# Mutating a nanobody against a Halorubraceae phosphomannomutase

The target is a phosphomannomutase from Halorubraceae, possibly a single domain of it: MTALVAAEGSLAEQVASVTTYPIQRRSIEADDKAAVMERVAETLRDAYDDVTAIDGVRVSTADGWALVRPSGTQPLIRITAEAKTESTADDLLAATVDRVEAARE

The starting binder is a 116-residue nanobody: QVQLQESGGGLVQPGGSLRLSCAASGDVSSIRVIGWYRQSPGKQRELVATILRDGDTNHVYSVKGRFTISRENAKNAWYLQMNSLKPEDTGVYYCHARLGLDDSSWGQGTQVTVSS

Here is the predicted structure of the unmutated complex.
Amino acid sequence: MTALVAAEGSLAEQVASVTTYPIQRRSIEADDKAAVMERVAETLRDAYDDVTAIDGVRVSTADGWALVRPSGTQPLIRITAEAKTESTADDLLAATVDRVEAARE
Amino acid sequence: QVQLQESGGGLVQPGGSLRLSCAASGDVSSIRVIGWYRQSPGKQRELVATILRDGDTNHVYSVKGRFTISRENAKNAWYLQMNSLKPEDTGVYYCHARLGLDDSSWGQGTQVTVSS
Repeated sequence: MTALVAAEGSLAEQVASVTTYPIQRRSIEADDKAAVMERVAETLRDAYDDVTAIDGVRVSTADGWALVRPSGTQPLIRITAEAKTESTADDLLAATVDRVEAARE
Repeated sequence: QVQLQESGGGLVQPGGSLRLSCAASGDVSSIRVIGWYRQSPGKQRELVATILRDGDTNHVYSVKGRFTISRENAKNAWYLQMNSLKPEDTGVYYCHARLGLDDSSWGQGTQVTVSS
């Protein structure tokens, strides 16, 4: 068995290619979650090409994605952002917070 | 804390152009997102365009191809180039900076009026 595993660099390259992306999360207070979610969906579809509204509103970009979901029991809107780097995920989260805050007004 | 000052608004005819500027001072290195918003008479303030630290931009559909958000790092300034202006673009335009999830700042706004 050991003699058949000759390309250690090749194995290390394969493992390195399986990366997990950073995820950032934030909850924002919202009294009327349904109204906020409707406005978020409308404004995100107005701004982005790749938007789905199944179990929340999800935006996908070349560098990552964001998801906006109402909490089932609390007066909160939950935001998740994932991207290839922590800095990009932080910034995508921050941009999505801006959109939820705008929709809450 | 950052302070934002918009400029470049004014009266312009339909089809015309304006460039809005947003100058920032204070903790500028902490800014993660710059956004331009507008508030038309009788309407809620709406987000028009954003730019992230890595230069990634986004524009709402109604302004795509006409407006361009950009950044000039050397001057701590951001711009909104507005071309092919329409009467429905009339409103007060605000610059907004987000530094953290609970930390953001607004400028005072600059009036844009598109009228014959």

The site is mostly helical and rich in acidic side chains. It includes the target's Arg45 to Asp49 and much of the stretch from Ser87 to Glu105, along with Arg26 on a strand and Asp63 in a loop. The nanobody meets it with all three CDR loops and part of its framework. Residues are numbered sequentially along each chain, not by an antibody scheme.

All structures and binding effects here are computed predictions, and none has been measured. Each variant is compared with the baseline, the best design up to that point.

## N58E

Under N58E, interaction with the target is predicted to be strongly disfavored. In the baseline, CDR2's Asn58 rests against the target's Ala47 and Tyr48 and hydrogen bonds to the Ala47 backbone and to Arg99. With glutamate, the complex has no reliable pose. A longer, charged side chain that cannot donate a hydrogen bond may fit this spot poorly.

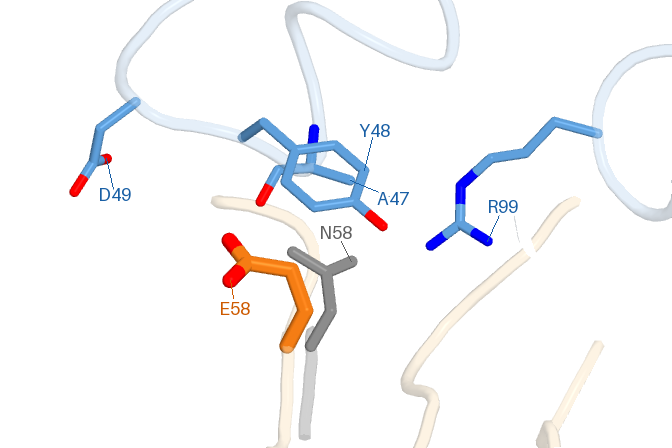
N58E beside the target's Ala47, Tyr48, Asp49 and Arg99, with the old side chain gray, the new one orange and target residues blue. Throughout, dashed lines are the polar contacts of just the one model drawn; the discussion ignores those that don't recur across predictions.

## L52K

Set against the baseline, L52K is predicted to bind far more weakly. Leu52, in CDR2, only grazes the target's Asp91 and Ala95, and the lysine variant cannot be placed with confidence. Such light contacts don't explain so large a loss, though burying a charge could be costly.

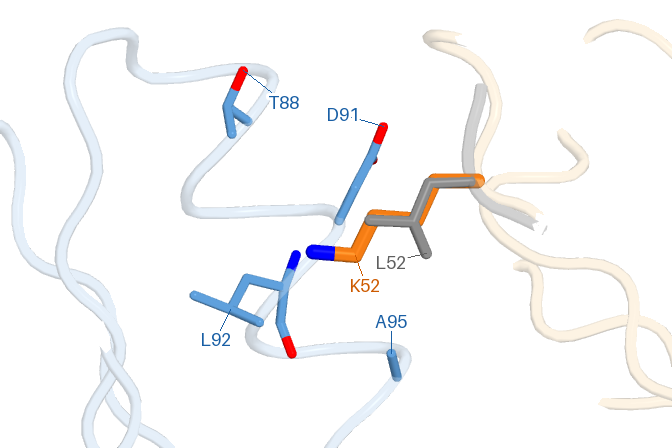
L52K, overlaid on the earlier pose, near the target's Thr88, Asp91, Leu92 and Ala95.

## R32E and R53Q

Two mutations go in together, R32E and R53Q, and the predicted result is a steep decline. CDR1's Arg32 lightly brushes the target's Asp90, Asp91 and Ala94, while CDR2's Arg53 hydrogen bonds to Ser87 and forms a salt bridge with Asp91. No dependable pose emerges. Removing positive charge and adding negative charge beside an acidic helix is a plausible cause, but neither mutation can be singled out.

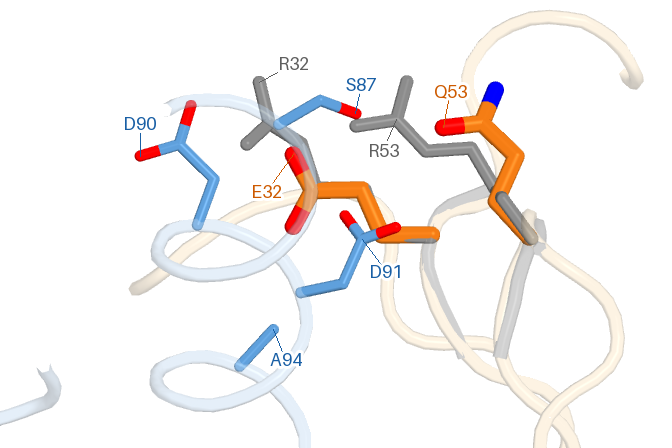
R32E and R53Q, overlaid on the earlier pose, with the target's Ser87, Asp90, Asp91 and Ala94.

## V28T and D102S

Given V28T and D102S, binding is expected to diminish. Val28 in CDR1 has no consistent contact with the target, whereas Asp102 in CDR3 forms a salt bridge with the target's Arg26. The variant's placement is uncertain. Serine cannot supply that charge pairing, which makes it the likelier suspect, though V28T may contribute.

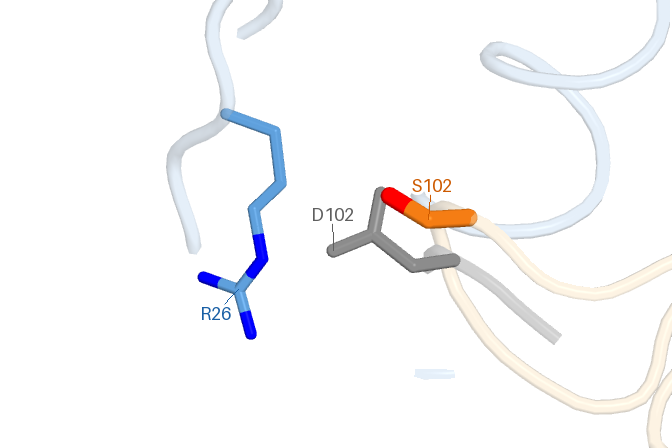
D102S next to the target's Arg26.

## R53K and H96R

With R53K and H96R, predicted binding is severely compromised. Lysine keeps the charge with which Arg53 pairs with the target's Asp91, but has a different reach and hydrogen-bonding geometry. In CDR3, His96 only skims the target's Asp98, and arginine may need more room than it has there. Without a trustworthy pose, either mutation could be responsible.

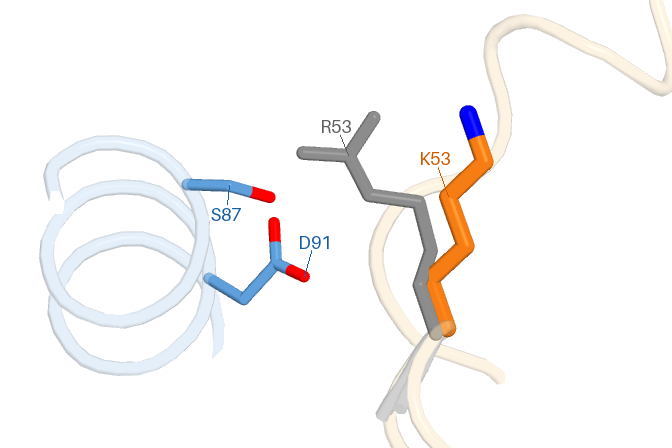
R53K, overlaid on the earlier pose, near the target's Ser87 and Asp91.

## V33I and N58Y

For V33I with N58Y, the predicted change in binding is a large decrease. CDR1's Val33 sits against the target's Ala94 and Ala95, and Asn58 lies by Ala47, Tyr48 and Arg99. Both replacements add bulk where the surfaces already meet, and the variant finds no convincing pose. Crowding at either position could account for this.

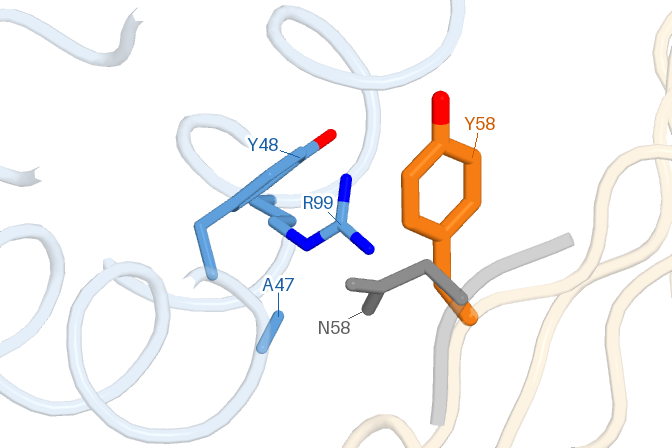
N58Y beside the target's Ala47, Tyr48 and Arg99.

## R98N

Under R98N, the modelled interaction is heavily disfavored. The binder's Arg98, in CDR3, lies against the target's Ala94 and Asp98 and forms salt bridges with Asp98 and Glu101. The asparagine variant has no secure pose. Being short and neutral, asparagine probably replaces neither the packing nor the charge pairing.

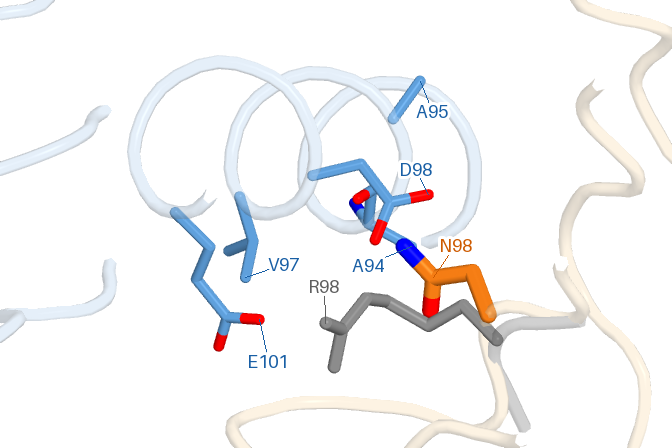
R98N, overlaid on the earlier pose, with the target's Ala94, Ala95, Val97, Asp98 and Glu101.

## D56S

Compared with the baseline, D56S is predicted to bind more tightly. CDR2's Asp56 sits close to the target's Asp63, so like charges face each other. Serine makes no lasting contact here, which suggests the gain comes from relieving repulsion. D56S joins the baseline.

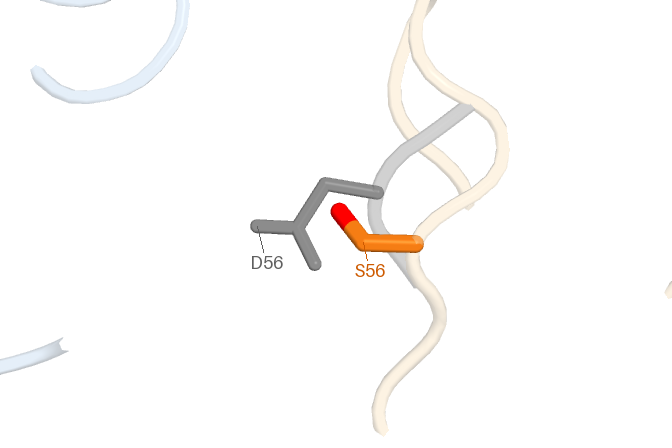
D56S, with no target residue close enough to be drawn.

## N58S

The next mutation is N58S, and the predicted outcome is an improvement. In the current baseline, Asn58 touches the target's Ala47 and Tyr48 and hydrogen bonds to the Ala47 backbone, but no longer to Arg99. Serine keeps the backbone bond and the Tyr48 contact, and restores the bond to Arg99.

Elsewhere, the binder's Leu47 gains packing against the target's Asp98 and a backbone hydrogen bond to Arg99, while Leu52 settles against Ala95. A smaller polar side chain may let this face sit closer. N58S is carried forward.

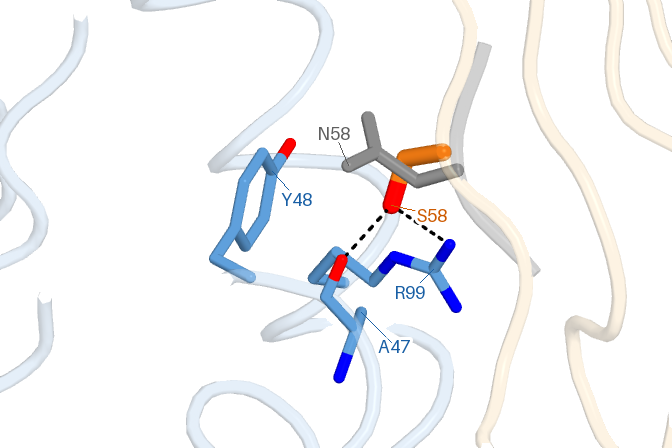
N58S with the target's Ala47, Tyr48 and Arg99.

## R53W and D102A

Given R53W and D102A, expected binding drops sharply. The mutations remove the charges that pair the binder's Arg53 with the target's Asp91 and the binder's Asp102 with the target's Arg26. No credible pose results. The lost salt bridges or tryptophan's bulk could be to blame, and this variant cannot separate them.

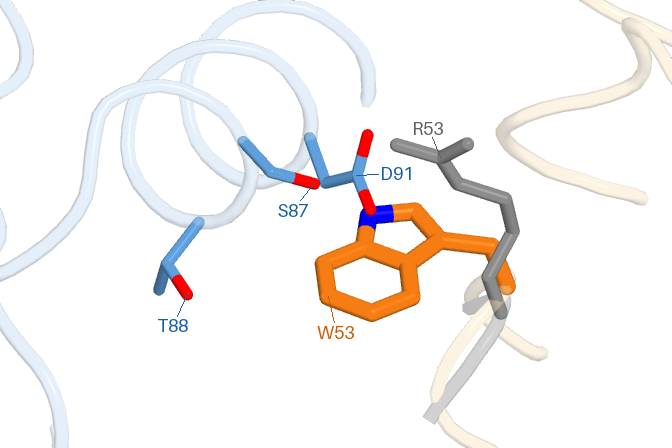
R53W, overlaid on the earlier pose, near the target's Ser87, Thr88 and Asp91.

## D54N and L101M

With D54N and L101M, predicted binding improves. In CDR2, Asp54 is another negative charge near the target's Asp63, and the similarly sized asparagine turns that repulsion into a hydrogen bond. In CDR3, Leu101 contacts the target's Arg26 and Leu93; the longer, more flexible methionine keeps both and also reaches Ala94 and Val97.

The binder's Ser56 now hydrogen bonds to Asp63 too, and Arg53 gains packing against Asp91, although Leu52 loses its contact with Ala95. Both mutations look useful, but their shares are unknown. Both enter the baseline.

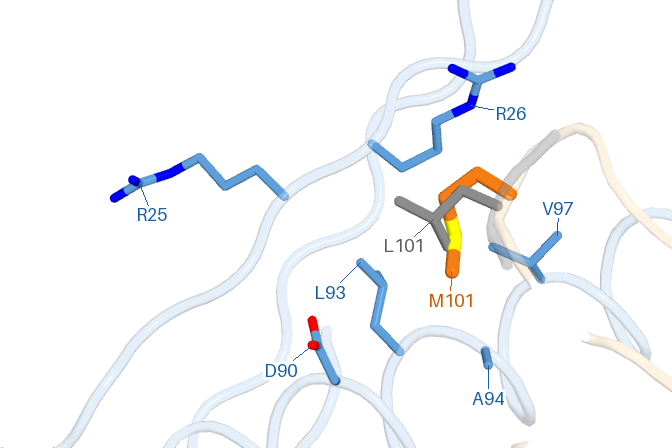
L101M among the target's Arg25, Arg26, Asp90, Leu93, Ala94 and Val97.

## S58D

For S58D, the predicted change in binding is a decrease. Aspartate still touches the target's Tyr48 and now hydrogen bonds to it, but gives up serine's bonds to the Ala47 backbone and Arg99. The binder's Val60 also loses contact with Ala47. As with glutamate, an acid seems a poor substitute for a neutral group that can both donate and accept hydrogen bonds.

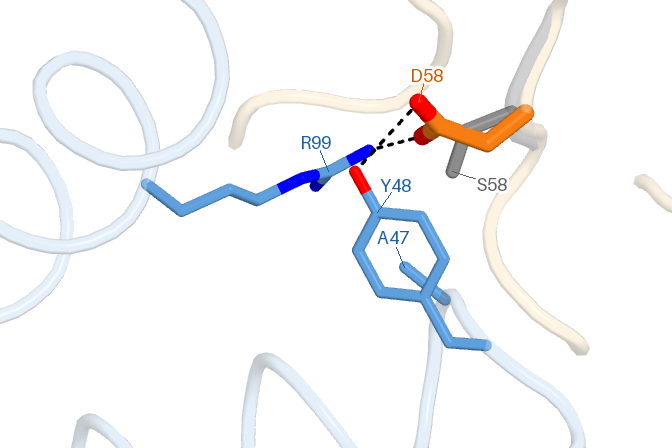
S58D beside the target's Ala47, Tyr48 and Arg99.

## R53H

Under R53H, predicted binding is essentially unaffected. Histidine only brushes the target's Asp91, giving up arginine's packing and salt bridge there and its hydrogen bond to Ser87. Meanwhile, the binder's Arg32 forms salt bridges with Asp90 and Asp91, which may compensate.

Arg53 therefore looks replaceable, and its loss alone may not explain the earlier paired mutations. With no clear gain, the baseline keeps it.

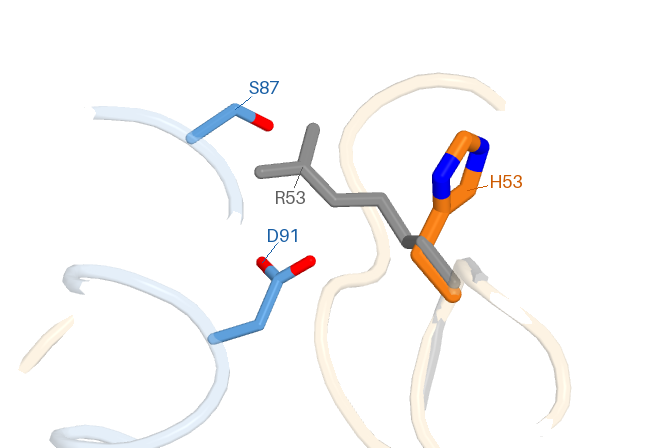
R53H near the target's Ser87 and Asp91.

## T50E and S56H

Next to the baseline, T50E with S56H is predicted to bind much more weakly. CDR2's Thr50 makes only slight contact with the target's Arg99, and glutamate instead puts a negative charge near the target's Asp98. His56 loses serine's hydrogen bond to Asp63. The bonds from the binder's Leu47 to Arg99 and from Ser58 to the Ala47 backbone also vanish. New repulsion and lost hydrogen bonds may both contribute.

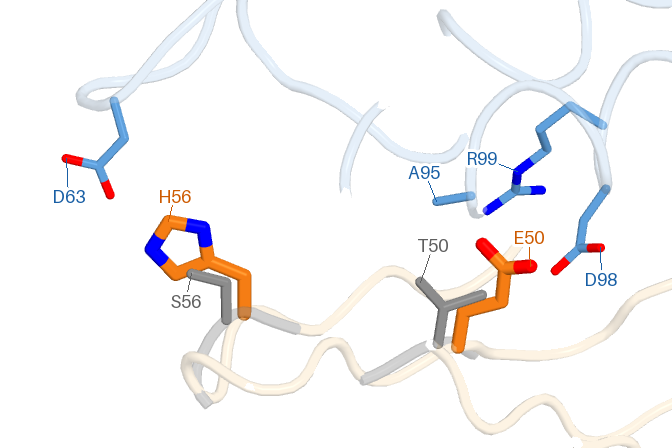
T50E and S56H with the target's Asp63, Ala95, Asp98 and Arg99.

## R32P

The mutation here is R32P, and the predicted outcome is a decline. Arg32 rests on the target's Ala94 in this baseline, whereas proline rests on Asp91. The binder's Arg53 loses its bond to Ser87 and Val60 leaves Ala47, although Arg98 regains its salt bridge with Glu101. Proline may constrain CDR1, and it removes a positive charge beside the acidic helix.

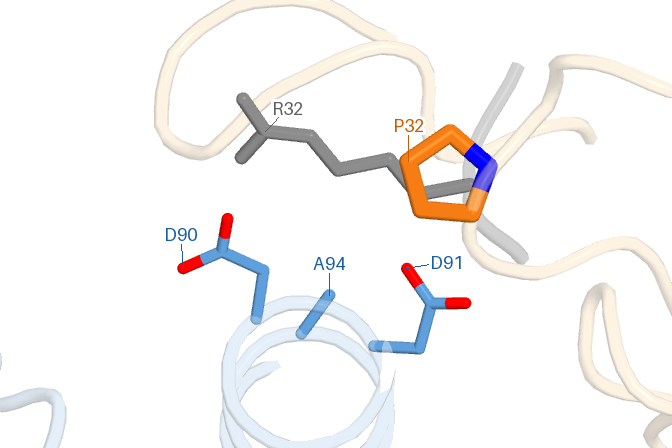
R32P near the target's Asp90, Asp91 and Ala94.

## S58F

Given S58F, expected binding is greatly diminished. The ring lies against the target's Thr43, Leu44 and Arg99, but cannot make serine's hydrogen bonds. The binder's Leu47 also loses its hold on Asp98 and Arg99. Salt bridges gained by the binder's Arg32 and Arg98 apparently do not make up for this. Bulk at position 58 probably displaces the neighboring framework.

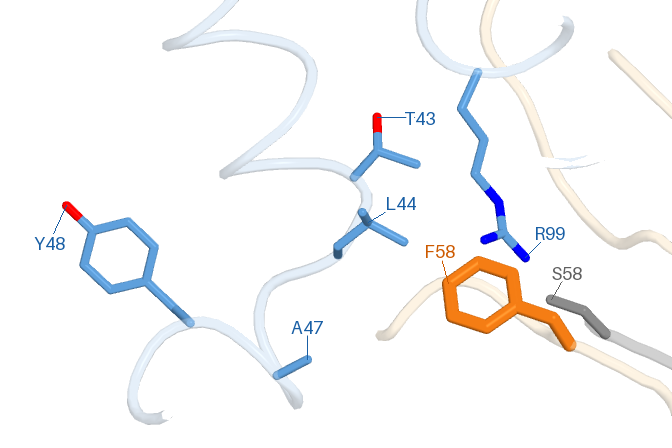
S58F with the target's Thr43, Leu44, Ala47, Tyr48 and Arg99.

## What this target wants from a binder

The best design carries D54N, D56S, N58S and L101M. It has a confidently modelled interface and is predicted to bind far better than the start: QVQLQESGGGLVQPGGSLRLSCAASGDVSSIRVIGWYRQSPGKQRELVATILRNGSTSHVYSVKGRFTISRENAKNAWYLQMNSLKPEDTGVYYCHARLGMDDSSWGQGTQVTVSS

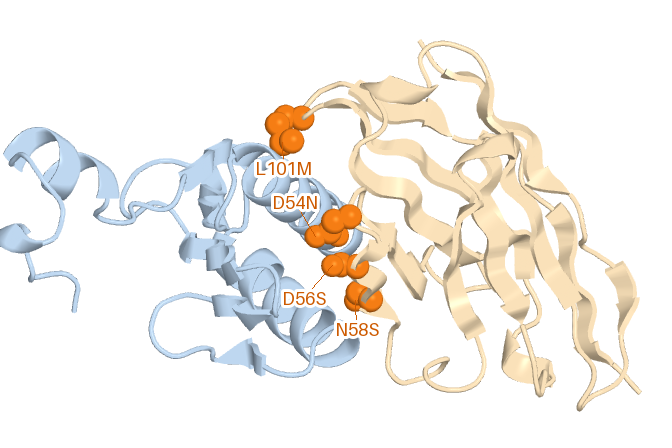
The final complex, with the target pale blue, the binder pale orange and the mutated side chains as orange spheres.

The predictions favor neutral, polar side chains in the middle of CDR2. The binder's Asn54 and Ser56 hydrogen bond to the target's Asp63, where aspartates bring like charges together. Position 58 does best with serine, small enough to sit by Tyr48 while bonding to the Ala47 backbone and Arg99.

Along the target's acidic helix, they favor keeping the binder's Arg98 opposite Asp98 and keeping Arg32 nearby. Position 53 tolerates arginine or histidine. Hydrophobic side chains supply the packing: Val33 on Ala94 and Ala95, Leu52 on Asp91, and Met101 across Arg26, Leu93, Ala94 and Val97. Asp102 complements the target's Arg26, though it is never mutated alone.

The framework takes part too. The binder's Leu47 meets the target's Asp98 and Arg99, Val60 and Tyr61 meet Asp46, Gln44 and Arg45 reach Glu105, and Lys64 pairs with Asp49.

The predictions argue against acidic or aromatic residues at 58, lysine at 52, proline at 32 and asparagine at 98. More tentatively, they discourage adding negative charge near the target's aspartates.